Biochemist: The target is an HTH luxR-type domain-containing protein from Anaerolineaceae.

Target sequence: MTQSCLQTTHRNSTLSPAKKTTLTRRQYQCLQLTAAGLTANAIAHRLEISERMVRAHLRDARLRLDARSTAEAVYLALKQNLLE

Starting nanobody, numbered sequentially: QVQLVESGGGSVQAGGSLRLSCAASGYTASKYATGWFRQAPGKEREGVAALDGEIGITYYADSVKGRFTVSLDNAKNTVYLQMNSLKPEDTALYYCAAVLDLDTYYSWRHGYNYWGQGTQVTVSA

Backbone model:
């Protein structure tokens, strides 16, 4: 059985046709917890990483979603059904 | 070695309930993401529900919200799918799947690297 979900191609996923599904798991987690109302500090404690790393993941998620702010990144991700 | 074993499938009449189990070994389910998928004859496999064990957030397809609940028993390293108010259209082969990597591309509906063999759920009218 091959995987049931589509994967991005072996090309760089930032260039793949499946753009709305191209966040890393860590970027996804940070964005999801932000949408749930957690601050970067609270996310850092939850994931046991530095706040600096949380902010880097959120910055990378913004870039991947072509968002101008973290709030817009949350909005765009919700529209694409990436978040709960 | 990562292994996922589904169980708990069976036949039930519409309106009934079943609980599926995904017994995981080779990884700690509370640190990773586990998803449930289903495939009916002639249809594409679809995501049903998922749990990111590390952040404690669950995801559901719109078609199952309010009827299905995903949960984790840490002591047994087992992820459950409680299916209530079952309908004939829920008839499918149900799979659990896991994603362990933090730096690969992912969403709750795809990006899963490890798959079980599936358990059949049949809901009669």
């Amino acid at each position: 059985m091959t995987q049931s979900c589509l994967q991005t191609t072996h090309r760089n996923s930032t260039l793949s046709p499946a753009k709305k599904t191209t966040l890393t798991r860590r970027q996804y987690q940070c964005l999801q917890l932000t949408a749930a109302g957690l601050t970067a500090n609270a996310i850092a404690h939850r994931l046991e990483i530095s706040e600096r790393m949380v902010r880097a993941h959120l910055r990378d998620a913004r870039l991947r979603l072509d968002a101008r702010s973290t709030a817009e990144a949350v909005y765009l991700a919700l529209k694409q059904n990436l978040l709960e | 070695q990562v292994q996922l074993v589904e169980s708990g499938g069976g036949s039930v009449q519409a309106g009934g309930s079943l609980r599926l189990s995904c017994a995981a070994s080779g990884y700690t389910a509370s640190k990773y993401a586990t998803g449930w998928f289903r495939q009916a004859p002639g249809k594409e496999r679809e995501g049903v529900a998922a749990l990111d064990g590390e952040i404690g957030i669950t995801y559901y397809a719109d078609s199952v919200k309010g009827r299905f609940t995903v949960s984790l028993d840490n002591a047994k390293n087992t992820v459950y799918l409680q299916m209530n108010s079952l309908k004939p259209e829920d008839t499918a082969l149900y799979y659990c799947a896991a994603v362990l990597d933090l730096d690969t591309y992912y969403s709750w509906r795809h990006g899963y690297n490890y798959w079980g063999q599936g358990t059949q759920v049949t809901v009669s009218a």

Structural biologist: All the structures and binding effects we discuss are predicted, not measured.

Biochemist: The first round is R109→K in the binder's CDR3, where arginine hydrogen-bonds to the backbone of target N81. How does it compare with the starting sequence?

Structural biologist: Its predicted affinity matches closely, so the start remains the parent sequence. Lysine only grazes N81 and the pose shifts, suggesting that the hydrogen bond contributes little.

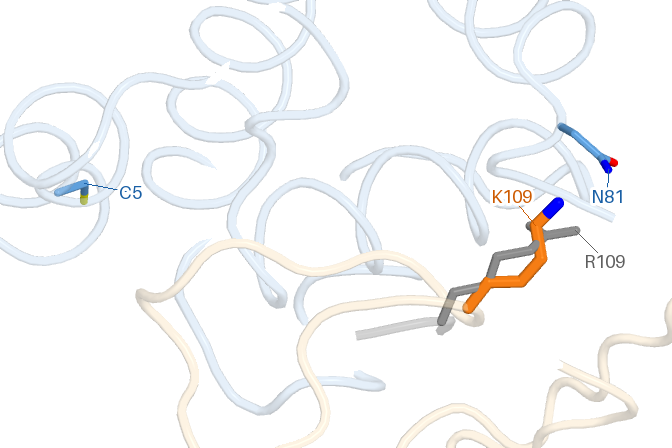
R109→K near target C5 and N81, with the old side chain gray, the new one orange and target residues blue. Each close-up shows one of several predicted models, with close polar atoms joined by dashes; the text goes by what most predictions agree on, which may be fewer bonds.

Biochemist: Next come Y32→Q in CDR1 and I55→Y in CDR2. Y32 brushes target R25, while I55 rests against target Q29, Q32 and L33 and has a backbone hydrogen bond with R46. Tighter or looser?

Structural biologist: Looser, by prediction, so both are dropped. No reliable pose emerges. Tyrosine may be too bulky at 55, but the two effects can't be separated.

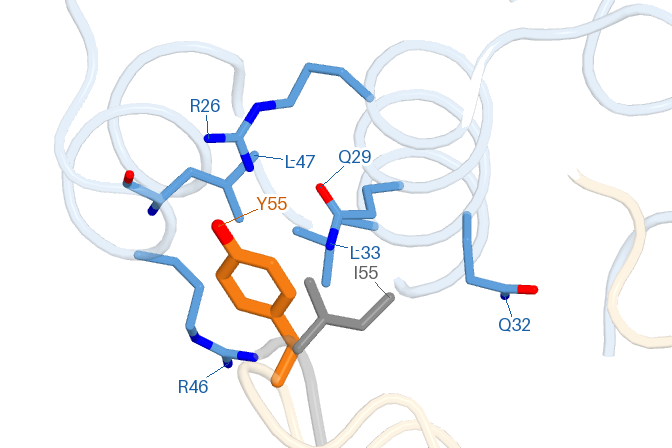
I55→Y laid onto the earlier pose, near target Q29, Q32, L33 and R46.

Biochemist: Which way does binding move with Y32→H plus Y105→P? Y32 skims target R25; Y105, in CDR3, lies against target T22, L23, T24 and R64, hydrogen-bonding to R64.

Structural biologist: Upward in the model, and this becomes the parent sequence. H32 still only skims R25, and P105 keeps just T22. Proline might stiffen the loop usefully, but the contacts don't explain the gain, and neither swap can claim it alone.

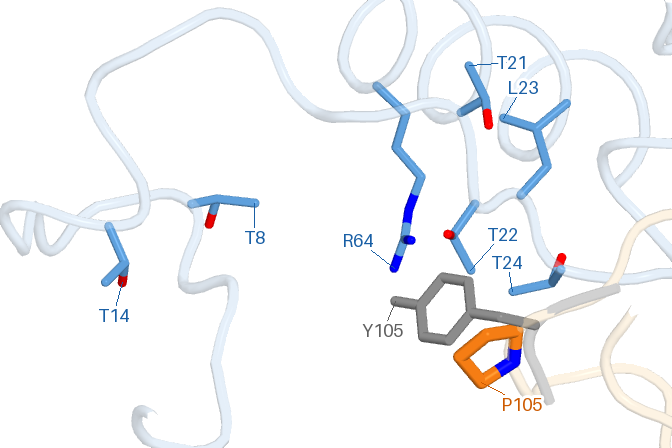
Y105→P near target T22, L23, T24 and R64.

Biochemist: Would I55→L, at the contact with target Q29, Q32 and L33, bind less well?

Structural biologist: Yes, it is predicted to, so isoleucine stays. Leucine keeps Q29 and L33 and makes a backbone hydrogen bond with target R46, but loses Q32. These side chains are isomers, so shape probably matters here.

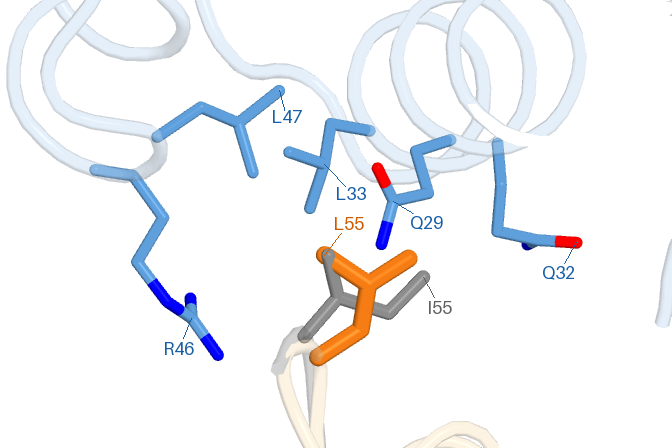
I55→L near target Q29, Q32, L33 and R46.

Biochemist: T104 in CDR3 now makes only glancing contact with target L23, T24 and R25. Is T104→S worth keeping?

Structural biologist: Not especially; computed binding hardly changes, and threonine stays. Serine makes the same faint contacts, so threonine's methyl group seems unimportant.

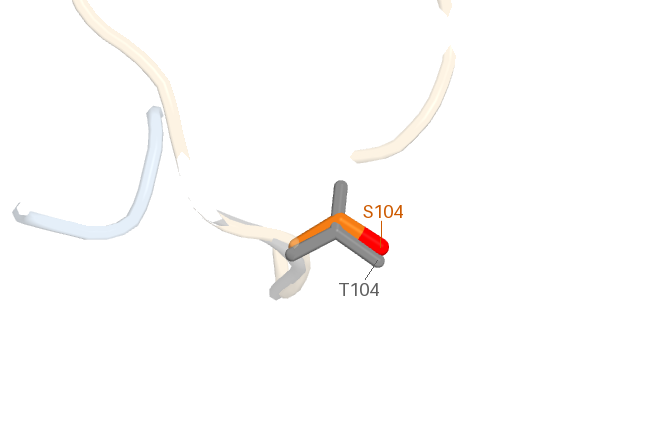
T104→S, with no target residue close enough to be drawn.

Biochemist: Y106 in CDR3 sits against target R25 and Y28 and pairs backbones with L23. How does Y106→V compare with the parent sequence?

Structural biologist: It falls short in predicted affinity and is dropped. Valine keeps the backbone bond and R25 but loses Y28, probably for lack of reach. Hydrogen bonds from binder Y59 to target Q32 and binder R109 to target N81 also disappear.

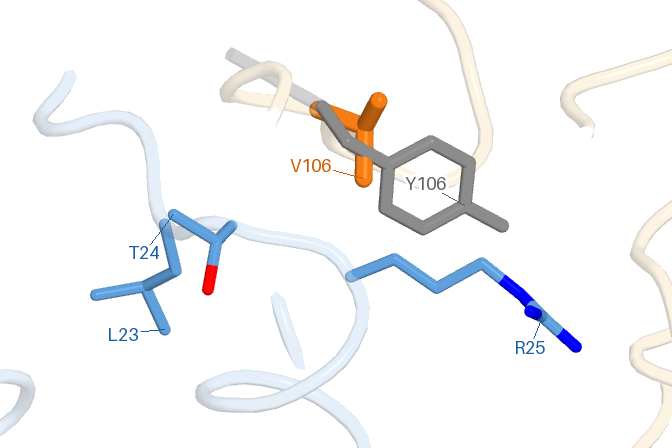
Y106→V near target L23, T24 and R25, with the old binder laid onto the new pose.

Biochemist: Now I55→Y comes with L102→Q in CDR3. I55 covers target Q29, Q32 and L33; L102 leans on target R26 and pairs backbones with R25 and R26. Does it bind more tightly or more loosely?

Structural biologist: Far more loosely in the model, and neither is kept. Without a trustworthy pose, I can only suggest that disturbing two nonpolar contacts together is costly.

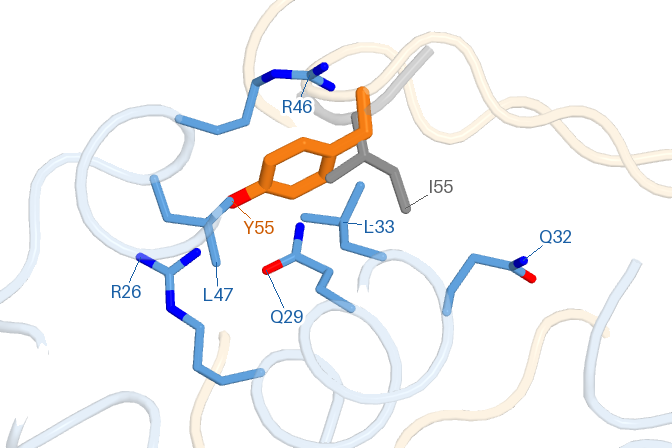
I55→Y laid onto the earlier pose, beside target R26, Q29, Q32 and L33.

Biochemist: Where does binding go with A33→I and I55→T? A33, in CDR1, grazes target R25, and I55 still meets target Q29, Q32 and L33.

Structural biologist: Sharply downward, by prediction, so the parent sequence stands. The pose is uncertain. Threonine may cover that patch poorly, or isoleucine may crowd R25.

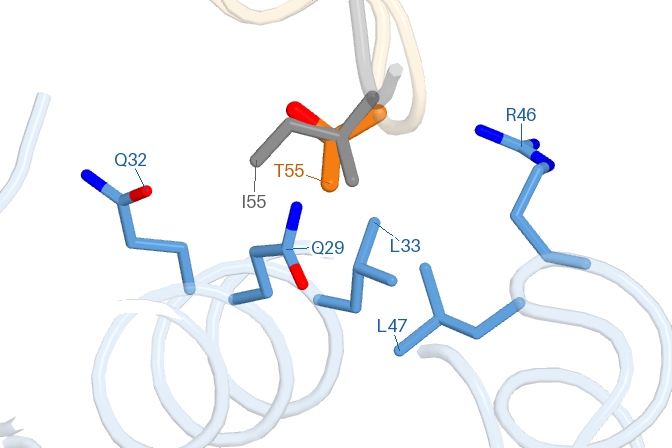
I55→T near target Q29, Q32, L33 and R46.

Biochemist: Would T104→D bind less well, given how lightly threonine touches target L23, T24 and R25?

Structural biologist: Yes, predicted binding is weaker, so it is discarded. Aspartate makes the same light contacts, which leaves the loss unexplained. A nearby arginine evidently doesn't guarantee that an acid helps.

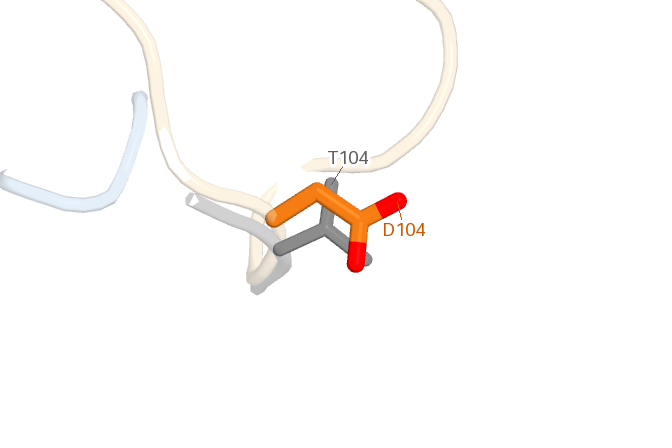
T104→D, with no target residue near enough to show.

Biochemist: Is Y106→D worth adopting, where tyrosine meets target R25 and Y28 and the L23 backbone?

Structural biologist: No, computed binding declines steeply, and no dependable pose remains. Together with the valine result, this suggests that the site needs a large, probably aromatic side chain.

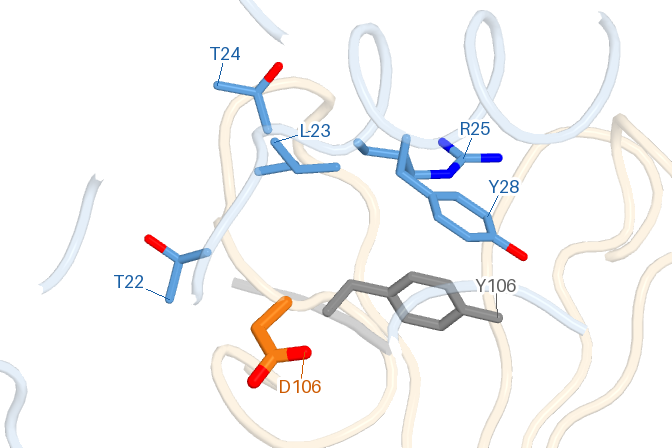
Y106→D near target L23, R25 and Y28.

Biochemist: How does R109→Y compare? The arginine still hydrogen-bonds to the backbone of target N81.

Structural biologist: It outperforms the parent sequence in predicted affinity and replaces it. Tyrosine lightly touches target Q80, N81 and L82. A neutral ring may suit the surface around L82 better than a positive charge, though such faint contacts are thin evidence.

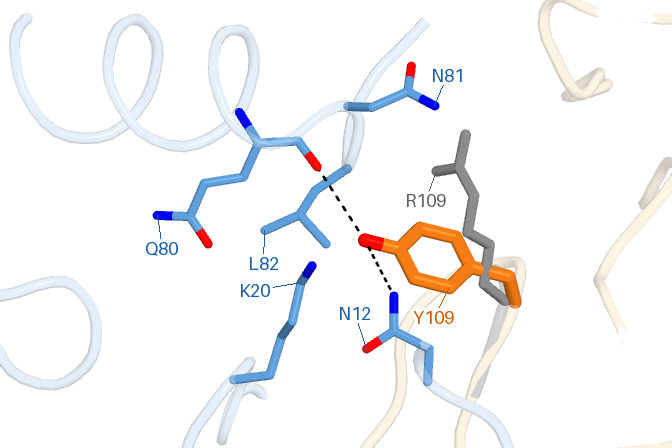
R109→Y near target Q80, N81 and L82, with the old binder laid onto the new pose.

Biochemist: S107 in CDR3 nestles against target Y28. Is S107→R tighter or looser?

Structural biologist: Looser, as modelled, so serine stays. Arginine lies against target K20 and L82 instead. Giving up Y28 and approaching another positive charge could both hurt.

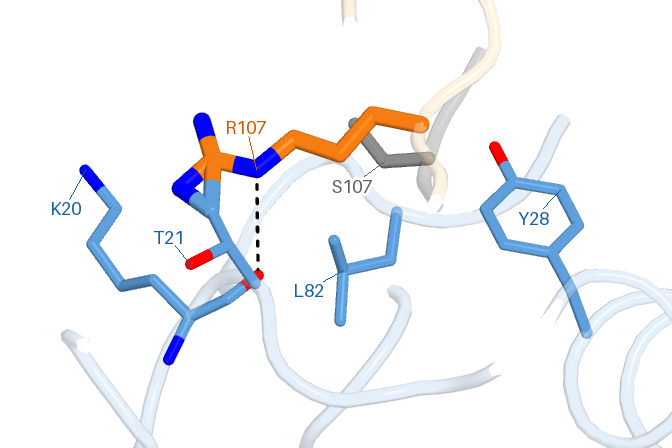
S107→R near target K20, Y28 and L82.

Biochemist: A33 now sits against target R25. Which direction does binding move with A33→P?

Structural biologist: Upward, by prediction, giving a new parent sequence. Proline keeps that contact. R25 loses its salt bridge with binder D52, but gains a hydrogen bond with binder H32 and backbone hydrogen bonds with binder V99 and L100. Proline may shape the loops to enclose the arginine better.

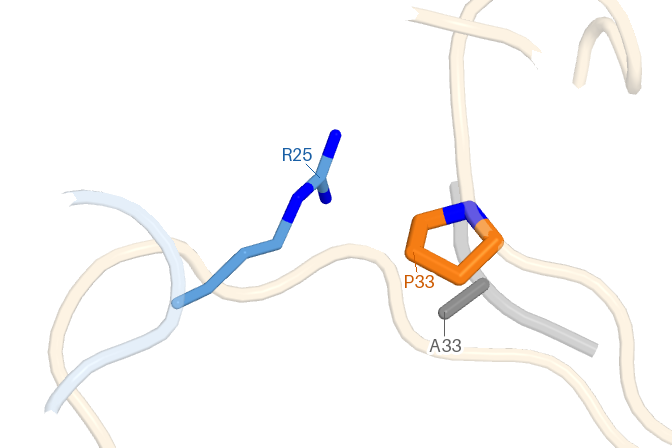
A33→P beside target R25.

Biochemist: Would T58→N in CDR2 with S107→E bind less well? T58 skims target E84, and S107 rests on target Y28.

Structural biologist: Yes, far less well in the model; both are dropped. N58 has no stable contact, E107 makes a backbone hydrogen bond with target R25, and the pose shifts. Despite new contacts, including a salt bridge from binder K31 to target E48, R25 loses its bonds to binder K31, H32 and E54. That disruption is the likely cost, whichever swap causes it.

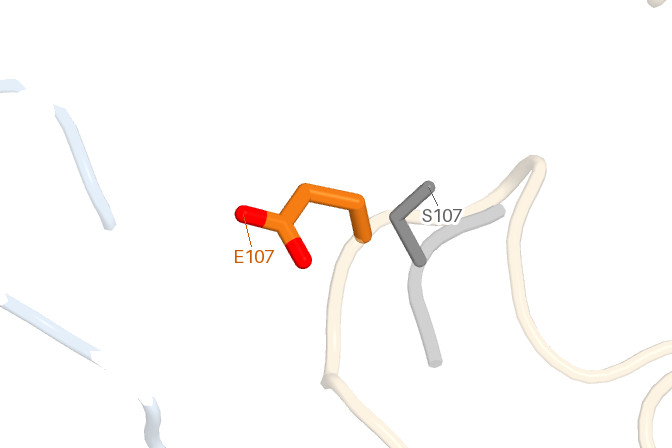
S107→E, with the old binder laid onto the new pose and no target residue close enough to be drawn.

Biochemist: Are I55→F and D101→G worth keeping? I55 contacts target Q29, Q32, L33 and R46, while D101 in CDR3 brushes target R25.

Structural biologist: No, predicted binding falls greatly, with no credible pose. The ring might not fit, or glycine might loosen CDR3; this round can't distinguish them.

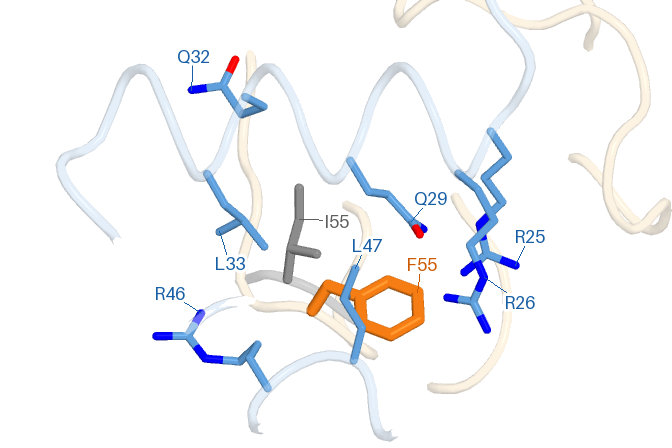
I55→F near target Q29, Q32, L33 and R46.

Biochemist: How does P33→V with D52→E compare? P33 lies against target R25, and D52 in CDR2 hydrogen-bonds to target Q29.

Structural biologist: It falls far short in predicted affinity and is discarded. V33 still meets R25, while E52 keeps the Q29 bond, presses against Q29 and adds a salt bridge with R25. But binder H32, V99 and L100 lose their hydrogen bonds to R25, a network apparently worth more than the salt bridge.

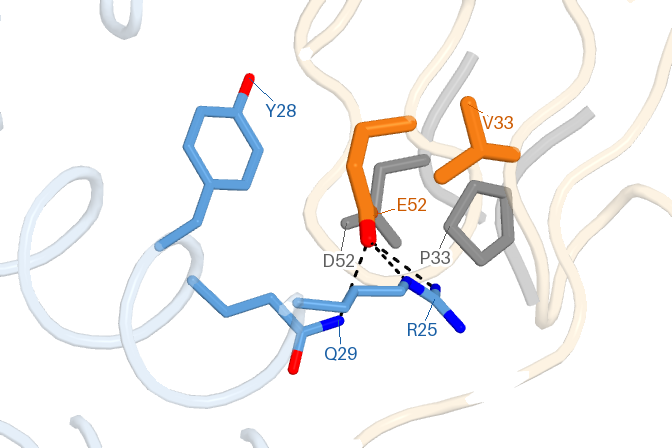
D52→E and P33→V near target R25, Y28 and Q29.

Biochemist: Which design is best overall?

Structural biologist: The one carrying Y32→H, A33→P, Y105→P and R109→Y. It is predicted to bind far better than the start, with a confidently modelled interface.

Final sequence: QVQLVESGGGSVQAGGSLRLSCAASGYTASKHPTGWFRQAPGKEREGVAALDGEIGITYYADSVKGRFTVSLDNAKNTVYLQMNSLKPEDTALYYCAAVLDLDTPYSWYHGYNYWGQGTQVTVSA

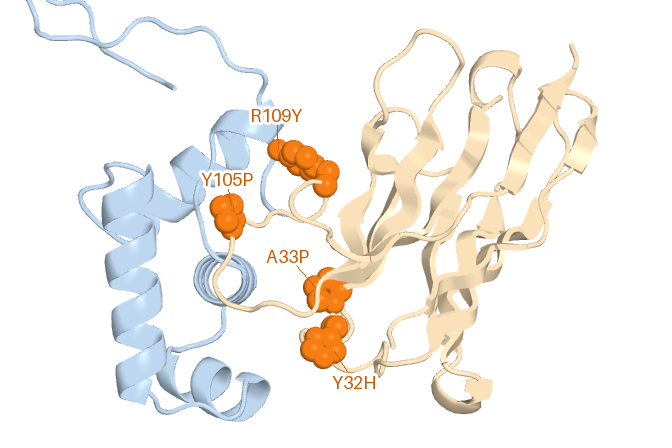
The final complex, with the target pale blue, the binder pale orange and side chains that differ from the start as orange spheres.

Biochemist: So what does this target want from a binder?

Structural biologist: The predictions favor enclosing target R25 in hydrogen bonds from binder K31, H32, V99, L100 and L102, mostly through backbone, with proline at 33 and an acidic E54 bridging target R25 and R26. They favor isoleucine at 55 against the target's helix, and aromatic Y106 and small S107 against target Y28. Tyrosine suits 109, where it finally rests on target L82. Binder D52, I57, Y59 and W108 also line the interface, though none is varied alone.

The predictions argue against shrinking binder Y106, reshaping I55, placing a long charged side chain at 107 or aspartate at 104, and trading the hydrogen bonds around target R25 for a salt bridge.